# A minibinder against alanine racemase

The target is alanine racemase from Alphaproteobacteria.

Target sequence: MGIIEPATRLRPQTETSDPAETGVLTVDLPALADNWRMMARLAGGAECGAVVKADAYGLGLAPAMRALLAAGCRTFFVANVVEGEAARAVAPDATIYVFDGLVPGAARRLIAANLLPALGSLVEIEEWASTGRKPKAAIHFDTGMNRFGIPIHEAAQAAERARQITPTLVMSHFVSSQMRDAPGNDRQIEAFLDARARFADIPASMSNSSGVFLPQRPHFDLVRPGYALYGGNPTPYAECPVRAVARLTARILSTREIEPGACVGYDAVWSARKRTRIATIGVGYADGVPVGATGCAGKPAGEALVGGVRCPFLGRVSMDYIVLDVSDAPPDAAQRGEWVELLGEGICVEEAASRAGTIGYEILTRLGTRFSRRYIEA

Starting binder: SRLTRAERRLKAAEQAFPLLFYFLKSRARSGEDAGRLLAKIEAIAADFGMPEALEEVRRFLREYRARSRR

Modelled complex:
Amino acid sequence: MGIIEPATRLRPQTETSDPAETGVLTVDLPALADNWRMMARLAGGAECGAVVKADAYGLGLAPAMRALLAAGCRTFFVANVVEGEAARAVAPDATIYVFDGLVPGAARRLIAANLLPALGSLVEIEEWASTGRKPKAAIHFDTGMNRFGIPIHEAAQAAERARQITPTLVMSHFVSSQMRDAPGNDRQIEAFLDARARFADIPASMSNSSGVFLPQRPHFDLVRPGYALYGGNPTPYAECPVRAVARLTARILSTREIEPGACVGYDAVWSARKRTRIATIGVGYADGVPVGATGCAGKPAGEALVGGVRCPFLGRVSMDYIVLDVSDAPPDAAQRGEWVELLGEGICVEEAASRAGTIGYEILTRLGTRFSRRYIEA
Amino acid sequence: SRLTRAERRLKAAEQAFPLLFYFLKSRARSGEDAGRLLAKIEAIAADFGMPEALEEVRRFLREYRARSRR
């Protein structure tokens, strides 16, 4: 049997928690800052910004931005004007870009909060120009994603119309930068160079988190890490280079032994083949653990760490609860009132996502509000 | 420090050149036509007076072709 390490003890949460809490999200702000510093080093001579959209990828905008500001970040990216206004409240002097560009009716709010729209069409350039004397903005070119951005074949027209504004950044976005050898990466960089040539005196930006790791080093003047800052692996083809930032723990509410043939959960989609010790934990899909973490043919169920042992989910993930097979866990760790890890250093974001049939971005951004949130500070 | 317009444009050329060279090497390895990439490299070199850098690219192509014959 060997020596059992206490590596799964969740000290900050289990020792100081309100005894009525059944789920806790812990956010490691020093780790977030370390991830940003690592990305800034990799950026070399380029500035390292930060993508903080979607409430800092579900982890909390204000505390995340304060940590990033303290680490030295001065350029931030948000999705929409509401997020931009919230970010401005935290960072009065930072540069804040809005990916949505100029939504009709938003110009006054963009100006009032000193937000820079990423203009993704010729009509947005003209509309923005009409709001003042050469107003500042980013220009966004589409190099293959077909989501936002001025098509490359309109680059000459964009340059012509951009004389009526003050461009501060020229940018594009990778489709598949997490795939190091994807042939589209080179095609997108080449297309961006063509469009960027018309803006040679303006800073340029292309790389998201995964783009920073490409061997081409397409850093230009500014990189825009998002996912990697929050502990998501930007290099799925290699060992994860970033620290975990989010830890989700849940409490065991009940345990029992069930006999062969006994079913677990809704619709009896799972039944025991042998005597099985089970534990019910107080987190479910209402808290952000996807119902897709239910096991099926070709995709194993989600897991939790119980006393350092991986314990699979049994049956359907329900709104408030998950049932674990704790037969292999140390008995003292698998008792009523003990805490288990659903996300953290032991179960990384990518693993949780894969077992739920989704992506790590969704795992983080769907984390709900019912559990307590705790921030580790410097 | 704040860069002049000329300094910004030179910086942009210096960013573009190694990327274009990386793509040229990739196309040489795959056997694809690289004429368009070489033309872009030549234009940058002419605009910013970089004949030594252009010769480095042409040297690579000569050496690659020689090594590929085995």

All structures and effects on binding described here come from computer prediction, not from laboratory experiments.

## The binding faces of helices 1 and 2

Problem: What does Y22L, in the binder's first helix, do to the starting design?

Solution: The swap is predicted to be highly damaging. Tyr22 lies against the target's Pro215 and Gln216, whereas the leucine variant cannot be placed reliably. A flat aromatic ring probably covers this proline-containing loop better than a shorter, branched chain. The starting design remains the parent sequence, the one each step builds on.

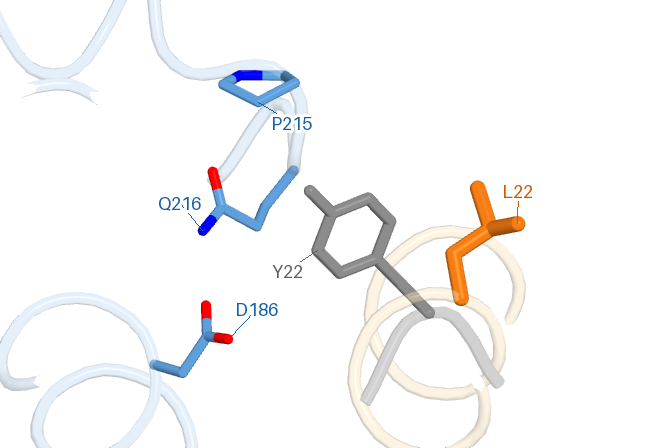
Y22L overlaid on the parent's pose, with the old side chain gray, the new one orange, and target residues Asp186, Pro215 and Gln216 blue. Dashes in these pictures mark polar contacts in a single prediction; the text goes by what most predictions agree on, which may be fewer bonds.

Problem: How does K40Y, in helix 2, fare?

Solution: It ranks far lower and is dropped. Lys40 forms a salt bridge with the target's Asp194, and with tyrosine the binding geometry becomes uncertain. A neutral ring cannot balance that acidic side chain, which may explain the loss.

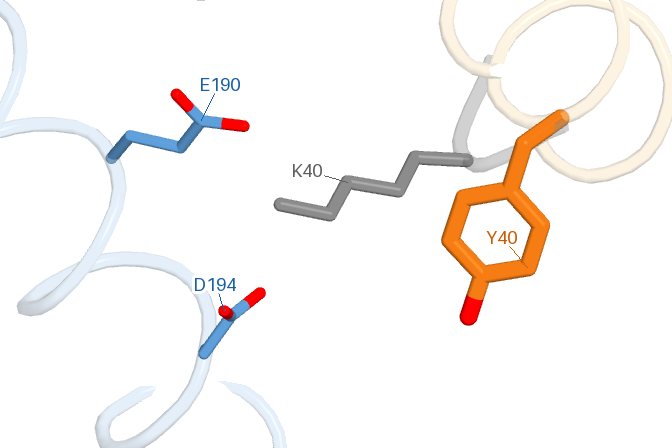
K40Y overlaid on the parent's pose, beside target residues Glu190 and Asp194.

Problem: What follows from L19I, in helix 1?

Solution: This step is computed to be strongly unfavorable, so leucine stays. Leu19 nestles among the target's Ile189, Leu193, Gln216 and Phe220; the isoleucine variant finds no dependable position. Both residues are hydrophobic and equal in size, but isoleucine branches closer to the backbone, suggesting that this patch is selective about shape.

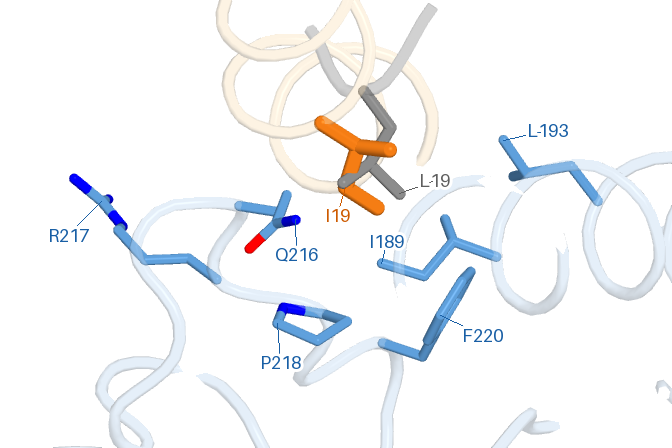
L19I among target residues Ile189, Leu193, Gln216 and Phe220.

Problem: What is the effect of A12K, earlier in the same helix?

Solution: It is expected to reduce affinity and is not kept. The methyl group of Ala12 rests against the target's Ala200, while lysine leaves the docking in doubt. Contact between such small residues implies a close approach, with little room for a long side chain.

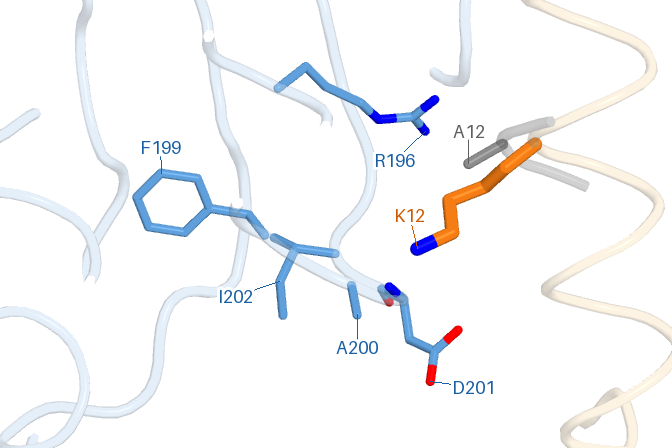
A12K near target residues Arg196, Ala200 and Asp201.

Problem: How does A16W, one helical turn further on, compare with the parent sequence?

Solution: The variant ranks much lower and is discarded. Ala16 only grazes the target's Leu193, and tryptophan yields no trustworthy arrangement of the complex. Light contact need not mean spare room: the bulky indole may hold the helix away from the target.

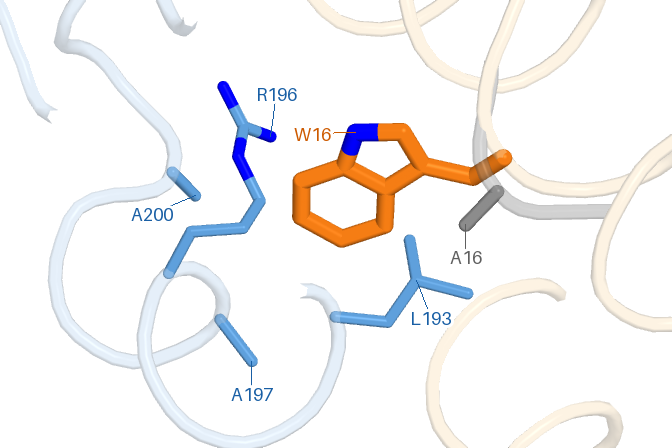
A16W near target residues Leu193, Arg196 and Ala197.

Problem: What happens with A12I?

Solution: The swap is predicted to be deleterious, and alanine is retained. Where Ala12 meets the target's Ala200, isoleucine leaves the binder without a well-defined placement. A hydrophobic residue fails here as charged lysine did, pointing to size as the likely shared problem.

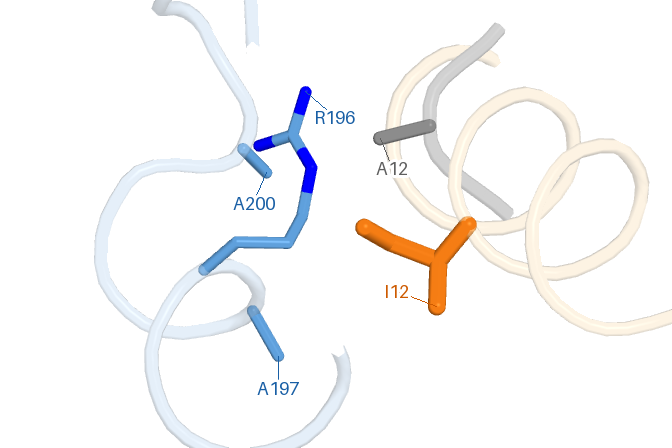
A12I near target residues Arg196, Ala197 and Ala200.

Problem: What does R27K, late in helix 1, do?

Solution: It is expected to reduce affinity sharply, so the parent sequence stands. Arg27 pairs with the target's Glu190, but the lysine variant has no reliably modelled complex. Since the charge is preserved, arginine's longer reach or its broad, hydrogen-bonding guanidinium group may be what matters.

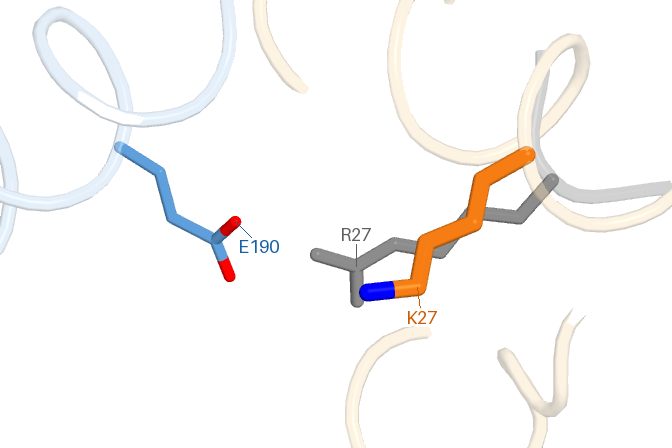
R27K overlaid on the parent's pose, beside target residue Glu190.

## Toward the ends of helix 1

Problem: What comes of R9K, near the start of the helix?

Solution: This swap is predicted to be advantageous and joins the parent sequence. Arg9 leans on the target's Ala200; Lys9 keeps that contact and also meets Asp201. The slimmer side chain may settle more easily along this loop. Its charge suits an acidic neighbor, although no salt bridge is modelled. The same exchange can evidently play out differently at different positions.

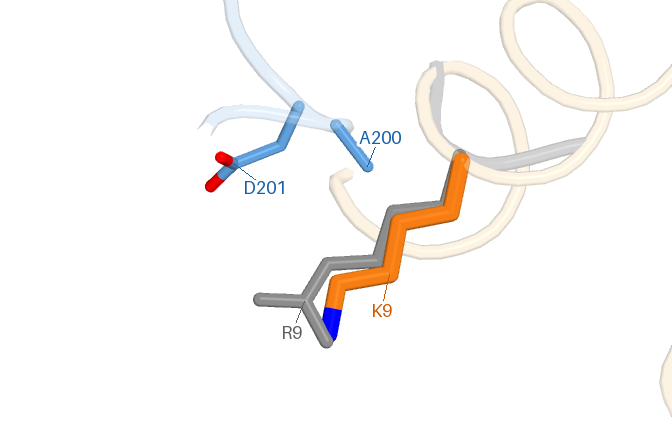
R9K beside target residues Ala200 and Asp201.

Problem: With Lys9 in place, how does F23L fare?

Solution: It ranks higher and is carried forward alongside R9K. Phe23 contacts the target's Asp186, Ile189 and Glu190, while Leu23 touches Asp186 and Glu190 but gives up Ile189. Meanwhile the binder's Leu19 gains contact with the target's Pro218. Removing the ring may let the helix seat itself better, so a loss at one position can accompany a gain nearby.

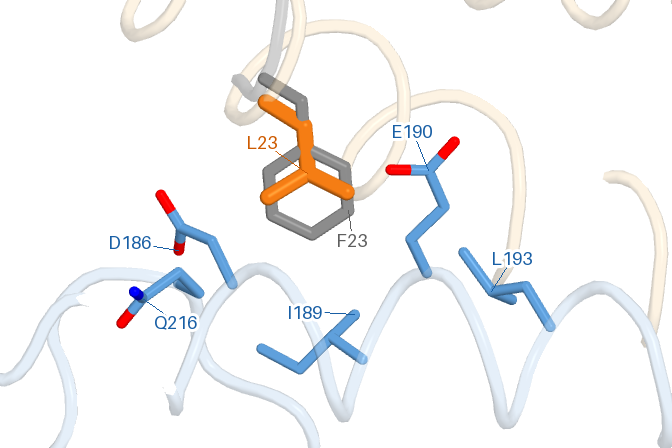
F23L near target residues Asp186, Ile189 and Glu190.

## The tail and helix 2

Problem: What does R70Q, at the binder's C-terminus, do?

Solution: The change is predicted to be neutral and is not adopted. Neither arginine nor glutamine makes lasting contact with the target from this loop, which is probably why removing the charge matters so little.

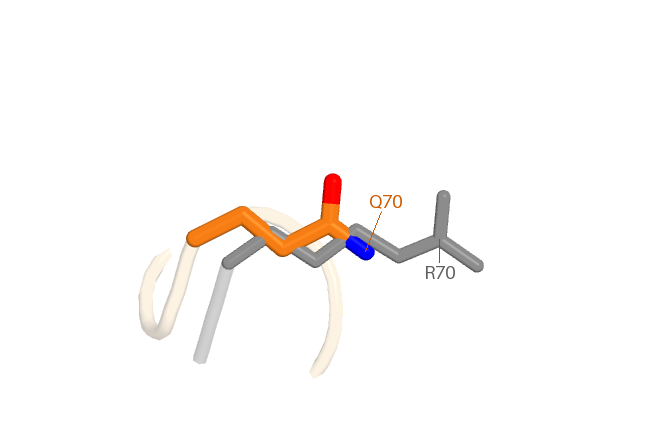
R70Q, with no target residue close enough to be drawn.

Problem: What is the outcome of K40F?

Solution: It is computed to be very unfavorable, and lysine stays. In the current parent sequence, Lys40 forms salt bridges with the target's Glu190 and Asp194. Phe40 instead rests against Leu193 and Asp194, and the binder's Gln15 loses its hydrogen bond to the target's Arg196. Together with the tyrosine result, this suggests that aromatic packing cannot replace a positive charge beside these acids.

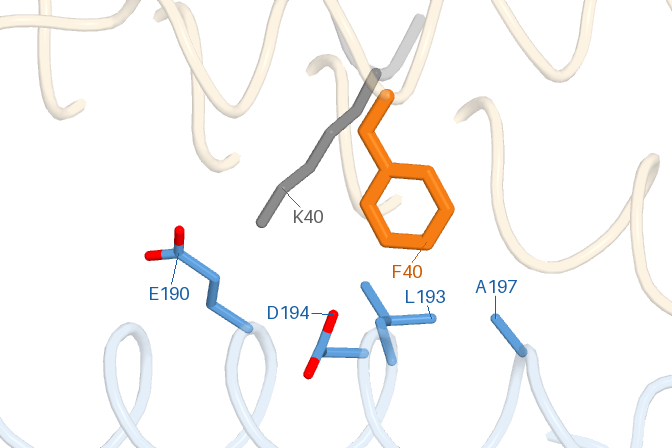
K40F near target residues Glu190, Leu193 and Asp194.

## The middle of helix 1

Problem: How does the design respond to A16L?

Solution: The step is predicted to be severely damaging and is rejected. Ala16 brushes the target's Leu193, and leucine adds only a faint touch on Phe220. Elsewhere, the binder's Arg8 and Lys9 lose their packing against the target's Asp201 and Ala200, respectively, and its Lys11 loses a salt bridge to the target's Asp221. As with tryptophan, added bulk seems to disturb how the helix sits.

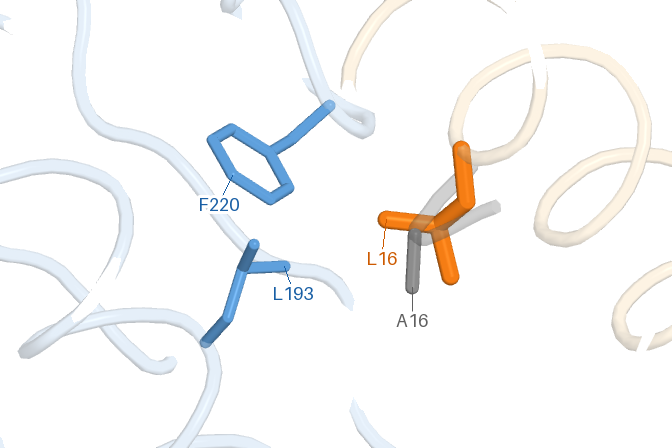
A16L near target residues Leu193 and Phe220.

Problem: What results from L19W?

Solution: The variant ranks far below the parent sequence, which keeps leucine. Leu19 now fits among the target's Ile189, Leu193, Gln216, Pro218 and Phe220, whereas tryptophan leaves the binding mode unresolved. With both isoleucine and tryptophan faring badly, the patch appears to need a particular shape as well as hydrophobicity.

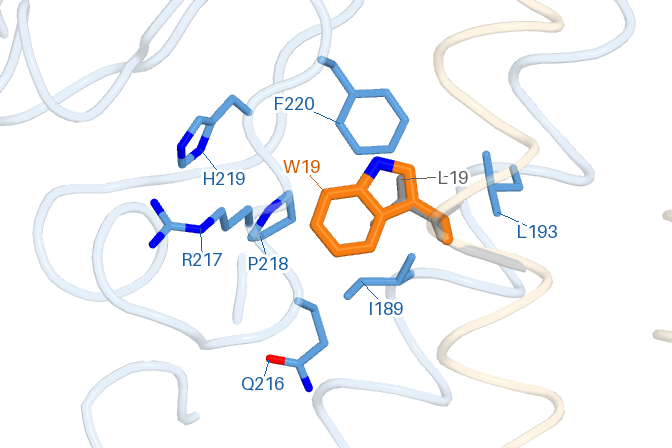
L19W among target residues Ile189, Leu193, Gln216, Pro218 and Phe220.

Problem: How does A12Q fare?

Solution: It is expected to reduce affinity greatly and is set aside. Gln12 keeps alanine's contact with the target's Ala200 and also reaches Arg196. These contacts alone do not explain the drop, though crowding would fit the earlier swaps here.

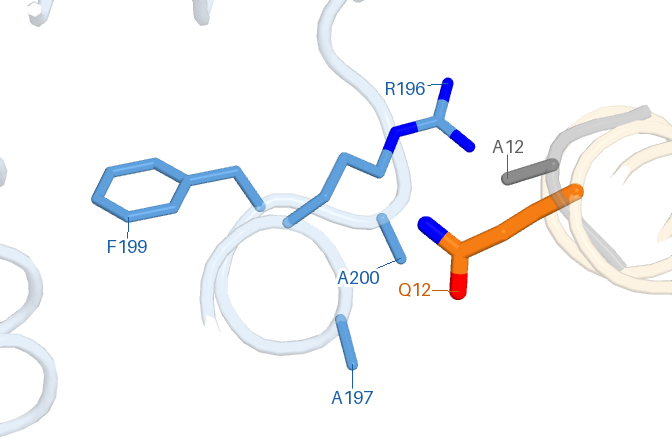
A12Q near target residues Arg196 and Ala200.

Problem: What does A12R do at that position?

Solution: It is predicted to be strongly deleterious, so Ala12 remains. In place of alanine's contact with the target's Ala200, arginine forms a salt bridge with Asp221 and a hydrogen bond to the Ile202 backbone. However, it also presses against the target's like-charged Arg196, which loses its hydrogen bond to the binder's Gln15. Repulsion may contribute, but excess size is the explanation that fits all the replacements tried here.

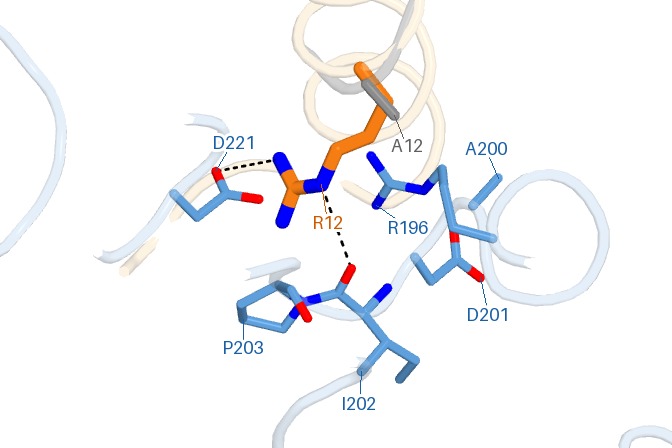
A12R near target residues Arg196, Ala200, Ile202 and Asp221.

## The interface as a whole

The best design carries R9K and F23L. It ranks far higher than the starting binder, and its interface is predicted with confidence.

Final binder: SRLTRAERKLKAAEQAFPLLFYLLKSRARSGEDAGRLLAKIEAIAADFGMPEALEEVRRFLREYRARSRR

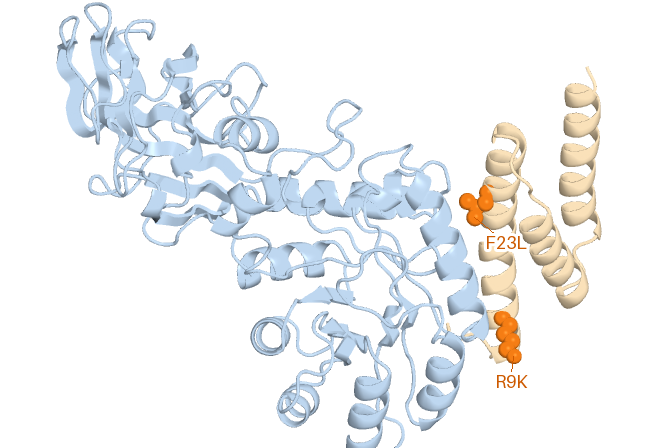
The final complex, with the target pale blue, the binder pale orange, and the side chains changed by R9K and F23L as orange spheres.

The predictions favor a closely seated helix with a precisely shaped hydrophobic center. The binder's Leu19 fills the target patch around Ile189, Leu193, Pro218 and Phe220, and its Tyr22 covers the target's Pro215 and Gln216. Leucine is preferred to phenylalanine at binder position 23, and small alanines are favored at 12 and 16.

Around this center, the models favor positive side chains facing the target's acids: Arg27 at Glu190, Lys40 at Glu190 and Asp194, and Lys9 alongside Ala200 and Asp201. Further salt bridges join the binder's Arg5, Lys11 and Arg36 to the target's Asp201, Asp221 and Glu190, respectively. The binder's Gln15 hydrogen-bonds to the target's Arg196, Asp221 and Phe220 backbone. No swap probed Arg5, Lys11, Arg36 or Gln15, so their importance is inferred from contacts alone.

The predictions argue against enlarging binder positions 12 or 16, reshaping Leu19, trading Tyr22 for leucine, shortening Arg27 to lysine, or replacing Lys40 with an aromatic ring.